# Fitting a minibinder to red algal profilin

How does a small protein hold on to a surface where nonpolar side chains lie among many charged ones? The target, profilin from red algae (Rhodophyta), presents helices bearing leucine, tyrosine and polar residues beside a loop rich in carboxylates. Covering nonpolar groups is generally favorable, but polar groups that lose their water need new partners.

Target sequence: MSWQSYIDDNLLASGFCYAAICGFDGSPWANSPGFQLLPEEATLLSKVLSEGNIDTIASNGFTVAGQKYAFTRADLDDEEAAPSIQGRCKEEGLSGRGLIVMKSNQALIVGVHDPEYTSATFRQVNLDMTNLANYLMENGF

Starting binder, 66 residues: QTRRERRLEALEYGLRELAARHGVTLEQLRGASESDDFAAYGVDPSKLTIQERITASAIRVELARQ

Predicted structure:
Amino acid sequence: MSWQSYIDDNLLASGFCYAAICGFDGSPWANSPGFQLLPEEATLLSKVLSEGNIDTIASNGFTVAGQKYAFTRADLDDEEAAPSIQGRCKEEGLSGRGLIVMKSNQALIVGVHDPEYTSATFRQVNLDMTNLANYLMENGF
Amino acid sequence: QTRRERRLEALEYGLRELAARHGVTLEQLRGASESDDFAAYGVDPSKLTIQERITASAIRVELARQ
Repeated sequence: MSWQSYIDDNLLASGFCYAAICGFDGSPWANSPGFQLLPEEATLLSKVLSEGNIDTIASNGFTVAGQKYAFTRADLDDEEAAPSIQGRCKEEGLSGRGLIVMKSNQALIVGVHDPEYTSATFRQVNLDMTNLANYLMENGF
Repeated sequence: QTRRERRLEALEYGLRELAARHGVTLEQLRGASESDDFAAYGVDPSKLTIQERITASAIRVELARQ
């Protein structure tokens, strides 16, 4: 099963409108067309997810694929589930977009949810990504 | 919410989606996933989606933790 299959047949199929799996330095493993993290975006989010210090992103927000997000939630202290960050898009006209980033052992798993483009709820796509991230971790990734 | 509860909530979501698609009970699907014998419950294993295969793996891992 290819890395692109996790994008196409899991994340996008569950209701994300954009998705990516990348290394902690932003190197792409797979992604939906045109959706890649910049190295500085991946490095910042990887550090937050591994170290648990949300102060900078809570104060300043962050970007994913060049788009601005306000930090909304983190789940960082659950060793039996992948740590995660959520955000809400700050770009004009895109305030309905939500973001989820999860960290496995080797990768960031990233998804954008927009209720204009899917009937799936943000909660539903979060649970789907949680299952994928945990699966990857159980398999060494 | 505990670490186990978060993982089990996501697992239950995956099971409910699978049960709805194939018209089987959650108990049947847990049994099929645990035994890796979906045909015994009327589910064609060659037609499982990636999401459904992920759910099956999660069940086996969860049982190993108990």

All structures and binding effects here are computed predictions, not measurements. Each step makes one or two substitutions in the template, meaning the best design so far, and is judged against it. Target residues are always identified as such; the rest belong to the binder.

## The contact faces of helices 1 and 3

If a variant with Y13R and I50M were built, would it beat the template at binding profilin? Probably not; it is predicted to fall short. In the template, Y13 on helix 1 rests against target Q124 and L127, while I50 on helix 3 covers target M1, S5, Y6 and D9. The variant cannot be placed reliably, so its contacts are unknown. Either patch may have lost useful packing, and the template stays.

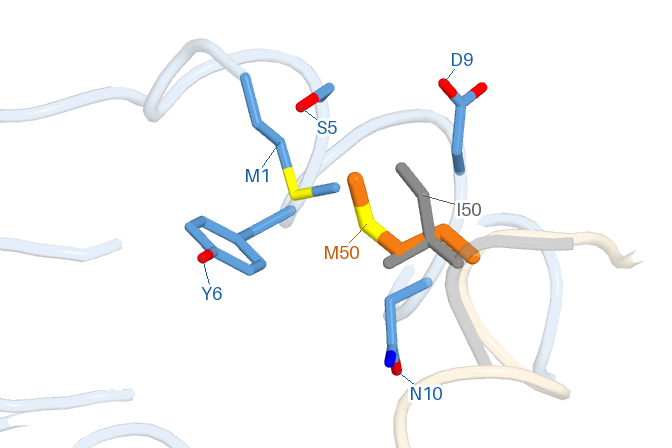
I50M is shown with target M1, S5, Y6, D9 and N10, with the old side chain gray, the new one orange and target residues blue. In every panel, a dashed line is a polar contact in that particular model; the description keeps to bonds found in a majority of the models.

Do R6Q and S57H make this a weaker binder? Yes, weaker by prediction. R6 on helix 1 forms a salt bridge with target D75 but lies near the like charge of target R73. S57 on helix 3 sits against target Y135. Again the model gives no dependable arrangement, so contacts cannot show which substitution is responsible. Neither is carried forward.

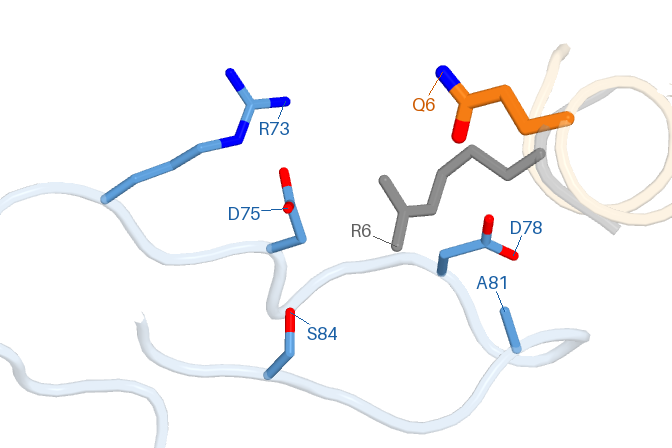
R6Q is shown with target R73, D75, D78, A81 and S84, with the variant laid onto the earlier design's pose.

How does E17R rate as a modification to binding? It is predicted to be beneficial, and by a large margin. E17 on helix 1 has no lasting contact with profilin, whereas R17 forms a salt bridge with target D128. Elsewhere, Q51 gains a hydrogen bond to target N10. Replacing a negative charge with a long, positive side chain near a carboxylate plausibly explains the gain. This variant becomes the template.

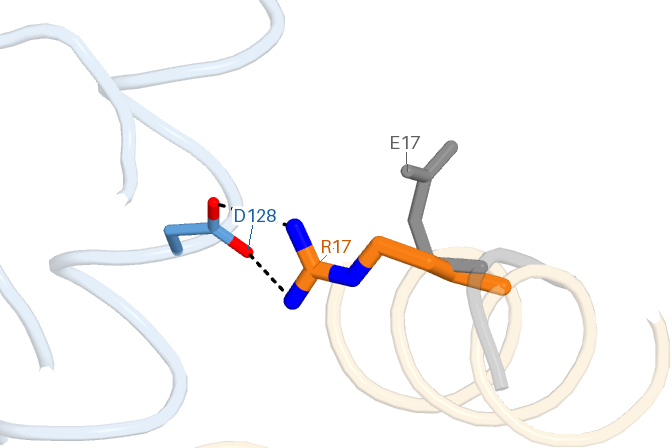
E17R is shown with target D128.

What is the verdict on L11Y with R65E: tighter, looser or the same? Much looser, the prediction says. Position 11 keeps its backbone hydrogen bond to target N131. On helix 3, however, R65 pairs with target E80 and E138, and E65 exchanges both salt bridges for a like charge near target E80. Repulsion is a reasonable suspect, although the tyrosine may contribute. Both are dropped.

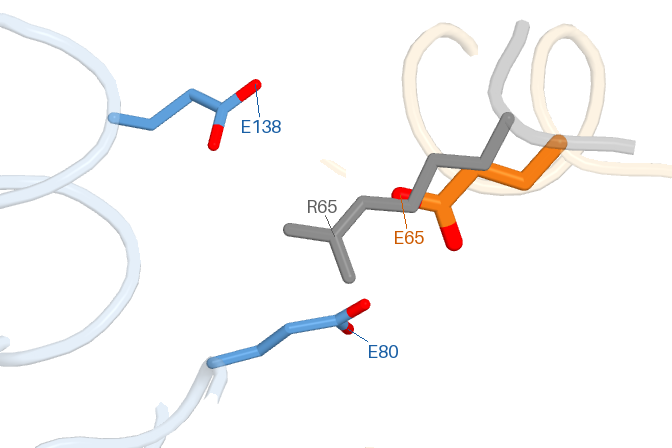
R65E is shown with target E80 and E138.

Suppose R6F and Q51Y are introduced: what happens to binding? Predicted binding decreases sharply. In this template, R6 has a salt bridge to target D78 and a hydrogen bond to the backbone of target A82. F6 lies instead against target R123, N126, L127 and T130. Q51 hydrogen-bonds to target N10, S14 and D128, while Y51 merely leans on that aspartate. The new packing apparently fails to repay the lost polar bonds, and the template stands.

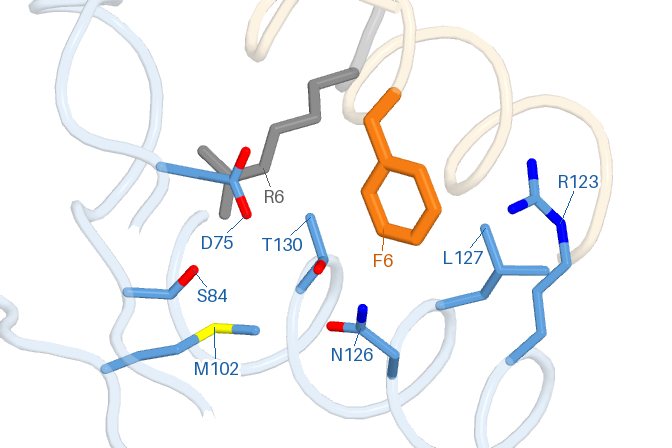
R6F is shown with target D75, S84, M102, R123, N126, L127 and T130.

## Along profilin's C-terminal helix

Would a variant carrying L29A and A58G be expected to outdo the template at binding? Most likely, yes. Position 29 on helix 2 makes no regular contact before or after, and position 58 on helix 3 goes from none to grazing target E138. Elsewhere, I54 gains packing with target L132, and R7 moves its salt bridge from target E80 to target E138. Meanwhile, Q51 loses its bond to target N10, and R65 its bridge to target E138. These mixed changes do not clearly explain the gain. Both substitutions enter the template.

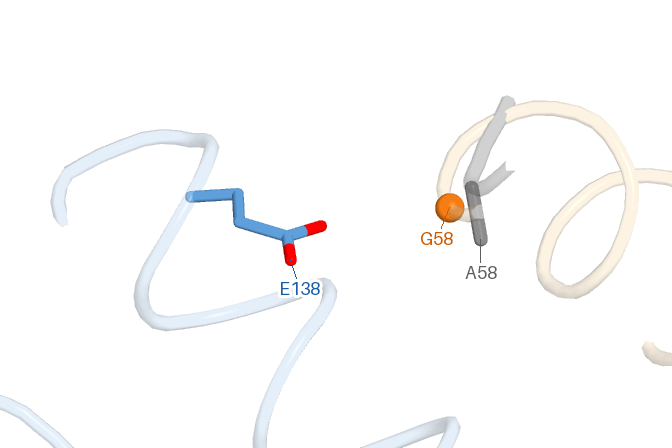
A58G is shown with target E138.

Does G14I weaken the binder? Yes, it is predicted to bind far more weakly. G14 on helix 1 only brushes target N131, whereas I14 presses against target D128 and N131. At the same time, Y13 loses its packing with target D128, and Q51 its hydrogen bond to that residue. The likely lesson is that glycine lets the helices approach closely and a branched side chain crowds them. G14 stays.

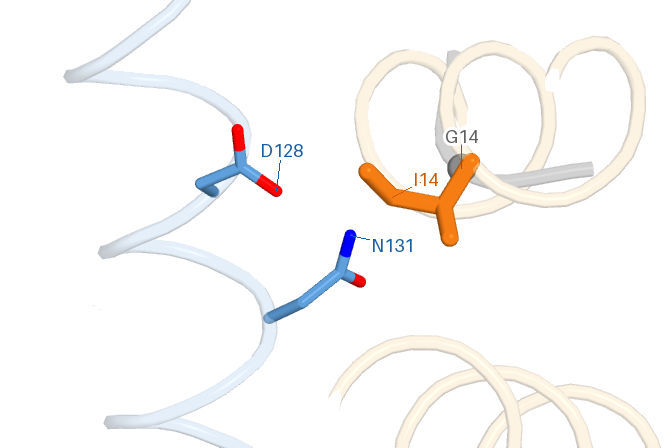
G14I is shown with target D128 and N131.

How should the predicted effect of E9D on binding be rated? Neutral, most likely. E9 forms a salt bridge with target R123 and lies against target L127. Aspartate, one methylene shorter, hardly reaches either. Perhaps the retained charge suffices, or perhaps these contacts contribute little. The template keeps E9.

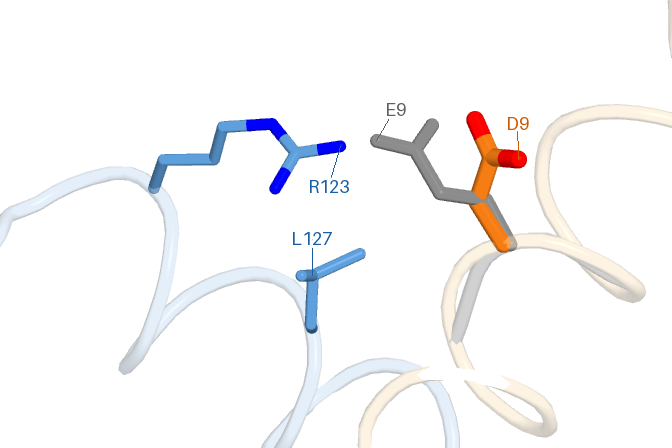
E9D is shown with target R123 and L127.

## The start of helix 1 and the acidic loop

Is binding with R7H tighter, looser or the same? Looser, as modelled. R7 has a salt bridge with target E138, which H7 replaces with a hydrogen bond to target N134. R3 also gains contact with target L76. Histidine is shorter than arginine and mostly uncharged at neutral pH, so it probably suits these acidic surroundings less well. R7 is retained.

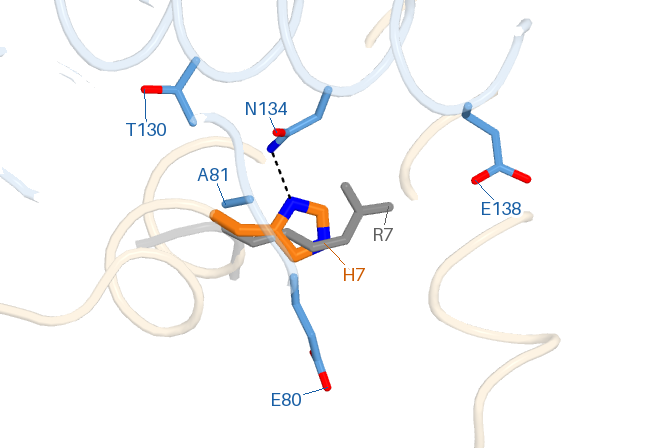
R7H is shown with target E80, A81, T130, N134 and E138.

What happens to binding when R4N and E62R go in together? It is expected to stay about where it is. R4 has a salt bridge with target E80, which N4 only touches. On helix 3, E62 sits near that same carboxylate, and R62 turns the like-charge encounter into a salt bridge. A loss and a gain may cancel, though both could simply be small. The template is unchanged.

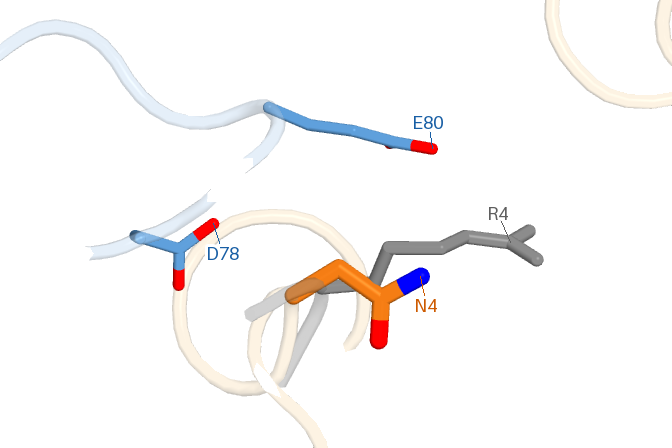
R4N is shown with target D78 and E80.

Assuming the variant with R6Q and L11Q were built, would it be expected to beat the template at binding? Yes, it is predicted to come out ahead. R6 touches target D75 and hydrogen-bonds to the backbone of target A82. Q6 hydrogen-bonds to target D75, while R3 gains bonds to target D77, A82 and T130. Position 11 just skims target N131 either way, and R7 loses its bridge to target E138.

A neutral amide may fit well beside the opposite charges of target R73 and D75. Still, R6Q fares worse alongside S57H in an earlier template and is never tested alone, so the credit belongs to the pair. Both join the template.

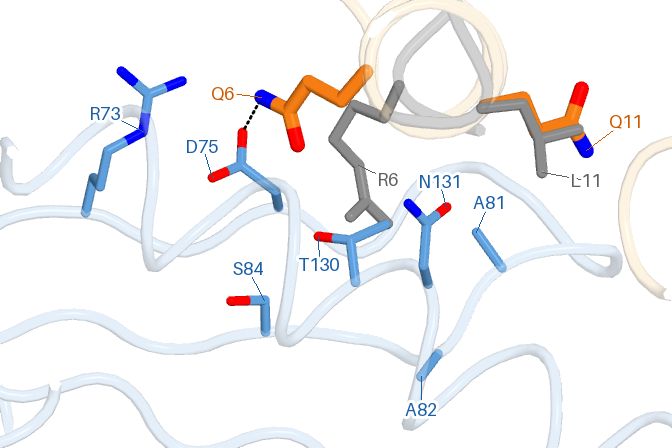
R6Q and L11Q are shown with target R73, D75, A81, A82, S84, T130 and N131.

Does E9Y make for a weaker binder? Yes, the computed binding is weaker. Y9 still lies against target R123 and L127 but cannot form the salt bridge that E9 makes with the arginine. Nearby, R3 loses its bond to target T130, and Q6 its packing with target D75. Since aspartate is tolerated here, lost charge or added bulk seems a likelier cause than the loss of one close bridge. E9 remains.

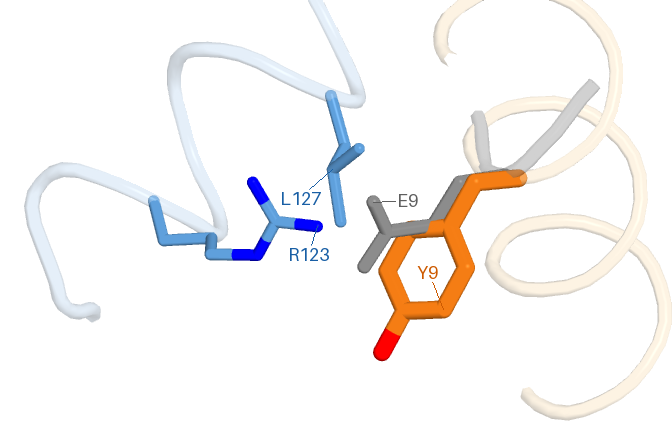
E9Y is shown with target R123 and L127.

## Helix 3 and profilin's terminal helices

How do I50W and I54Y rate as changes to predicted binding? Harmful, most likely. I50 touches target M1, S5, Y6 and D9, but W50 reaches only the methionine. I54 fits among target Y6, N131, L132 and Y135, and Y54 loses the asparagine. Q51 also gives up its bond to target D128. The large rings may fit poorly where compact isoleucines fit well, though their effects cannot be separated. Neither is kept.

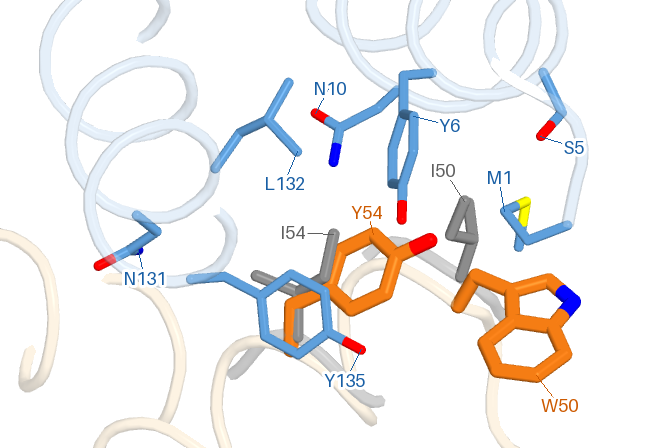
I54Y and I50W are shown with target M1, S5, Y6, N10, N131, L132 and Y135.

Do Y13W and I54R leave binding tighter, looser or the same? Far looser, by prediction. W13 preserves the contacts with target Q124 and L127 and adds packing and a hydrogen bond with target D128. R54 stays against target Y6 and Y135 but leaves target N131 and L132, bonding instead to target S5 and N10. Placing a charge in a largely nonpolar patch may cost more than those bonds return, although W13 could share the blame. The template holds.

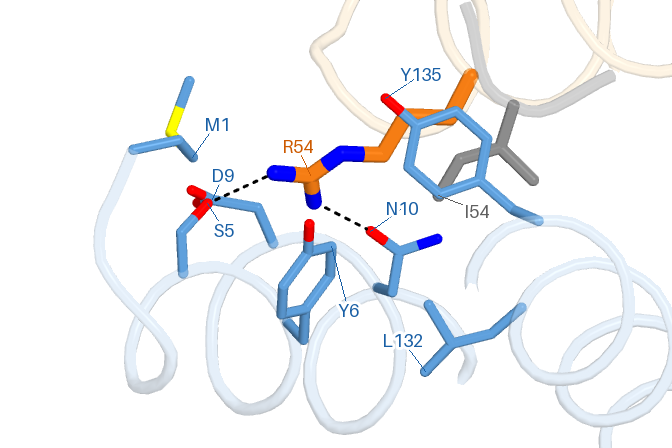
I54R is shown with target M1, S5, Y6, D9, N10, L132 and Y135.

If R17K and Q51M are introduced, what becomes of binding? Predicted binding stays put. K17 preserves the salt bridge with target D128, suggesting that either positive side chain can serve. M51 trades glutamine's hydrogen bonds to target N10, S14 and D128 for packing against target N10 and A13, which may offer some compensation. The template keeps R17 and Q51.

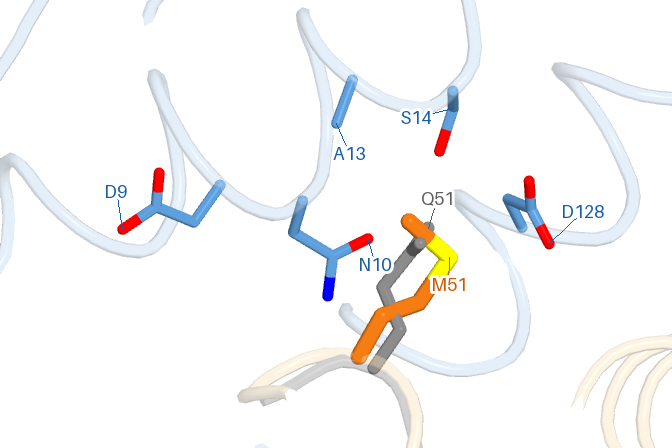
Q51M is shown with target D9, N10, A13, S14 and D128.

Would a variant with Q1V and Q51M beat the template at binding? Probably not; it is expected to fall short. At the binder's N-terminus, Q1 grazes target R73 and D75, and V1 only the arginine. M51 again swaps its hydrogen bonds for packing on target N10 and A13. The contrast with the previous step points toward the accompanying substitutions, but such faint contacts at position 1 explain little. Both changes are set aside.

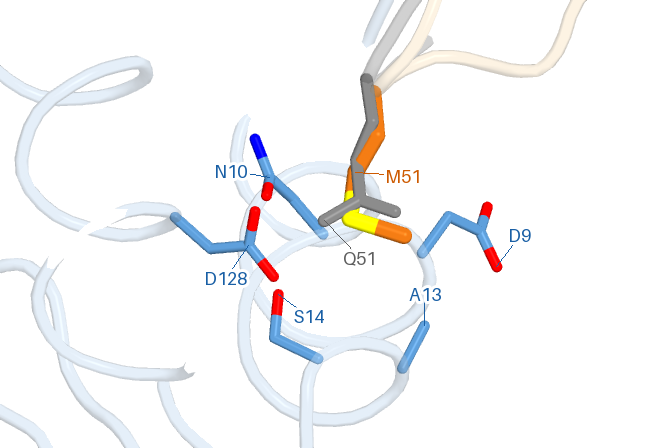
Q51M is shown in this variant with target D9, N10, A13, S14 and D128.

Is the binder weaker with I54V? No, modelled binding is essentially unchanged. Valine loses isoleucine's contact with target Y6 but keeps target N131, L132 and Y135, while Y13 gains contact with target D128. A slightly smaller, branched, nonpolar side chain appears sufficient here. I54 stays in the template.

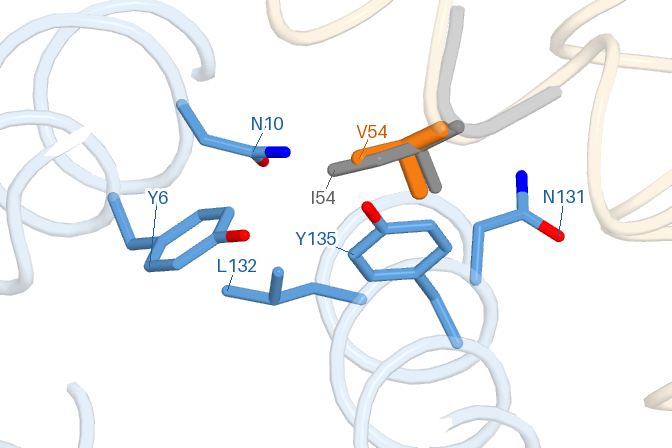
I54V is shown with target Y6, N10, N131, L132 and Y135.

What rating do I50N and S57Y earn for computed binding? Most likely very harmful. N50 keeps target M1 and D9 but loses isoleucine's contacts with target S5 and Y6. Y57 rests on target Y135, as serine does. A polar amide may cover the first patch poorly, and a ring at position 57 may be too bulky, but this step isolates neither. The pair is discarded.

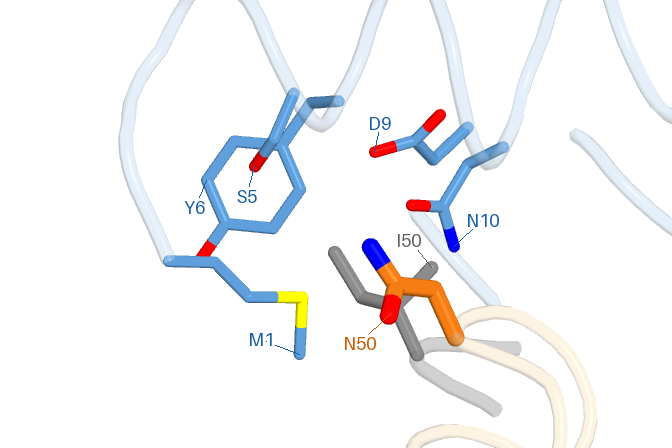
I50N is shown with target M1, S5, Y6, D9 and N10.

What is the verdict on R65Y: tighter, looser or the same binding? Looser, according to the prediction. In this template, R65 lies against target E80 and forms salt bridges with target E80 and E138. Y65 makes no persistent contact, and R3 loses its bond to target T130. Together with the earlier glutamate variant, this suggests that positive charge matters at position 65. R65 stays.

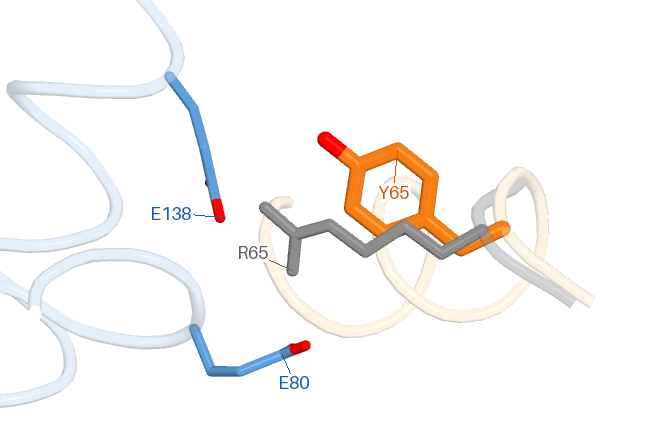
R65Y is shown with target E80 and E138.

## The whole interface

The best design in the series carries R6Q, L11Q, E17R, L29A and A58G, and it is predicted to bind far better than the starting binder, with a confidently modelled interface.

Its sequence: QTRREQRLEAQEYGLRRLAARHGVTLEQARGASESDDFAAYGVDPSKLTIQERITASGIRVELARQ

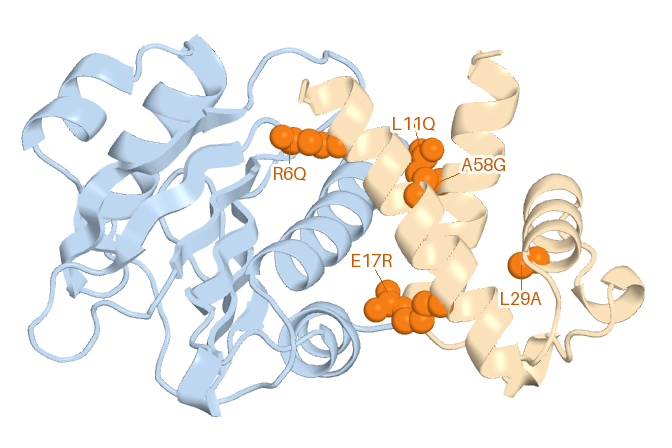
The final complex is shown with profilin pale blue, the binder pale orange and side chains that differ from the start as orange spheres.

What does this profilin want from a binder? The predictions favor positive side chains facing its carboxylates: position 17 at target D128, position 65 between target E80 and E138, and position 7 beside the acidic loop. E17R is the only substitution shown to help alone, and lysine appears able to stand in. Position 9, facing target R123, suits either acidic residue. Glutamine at position 6 is favored together with glutamine at 11, as is alanine at 29 together with glycine at 58.

For packing, the predictions favor compact nonpolar side chains on helix 3: isoleucine at 50 against the target's N-terminal helix, and isoleucine or valine at 54 against target L132 and Y135. In the best design, A10 and Y13 cover target L127, and Q51 links target N10, S14 and D128 through hydrogen bonds.

The predictions argue against bulk in place of G14 and against removing the charge at 7, 9 or 65. With less certainty, because the evidence comes from paired substitutions, they also disfavor rings at 6, 50, 51, 54 and 57, and polar or charged replacements for the two isoleucines.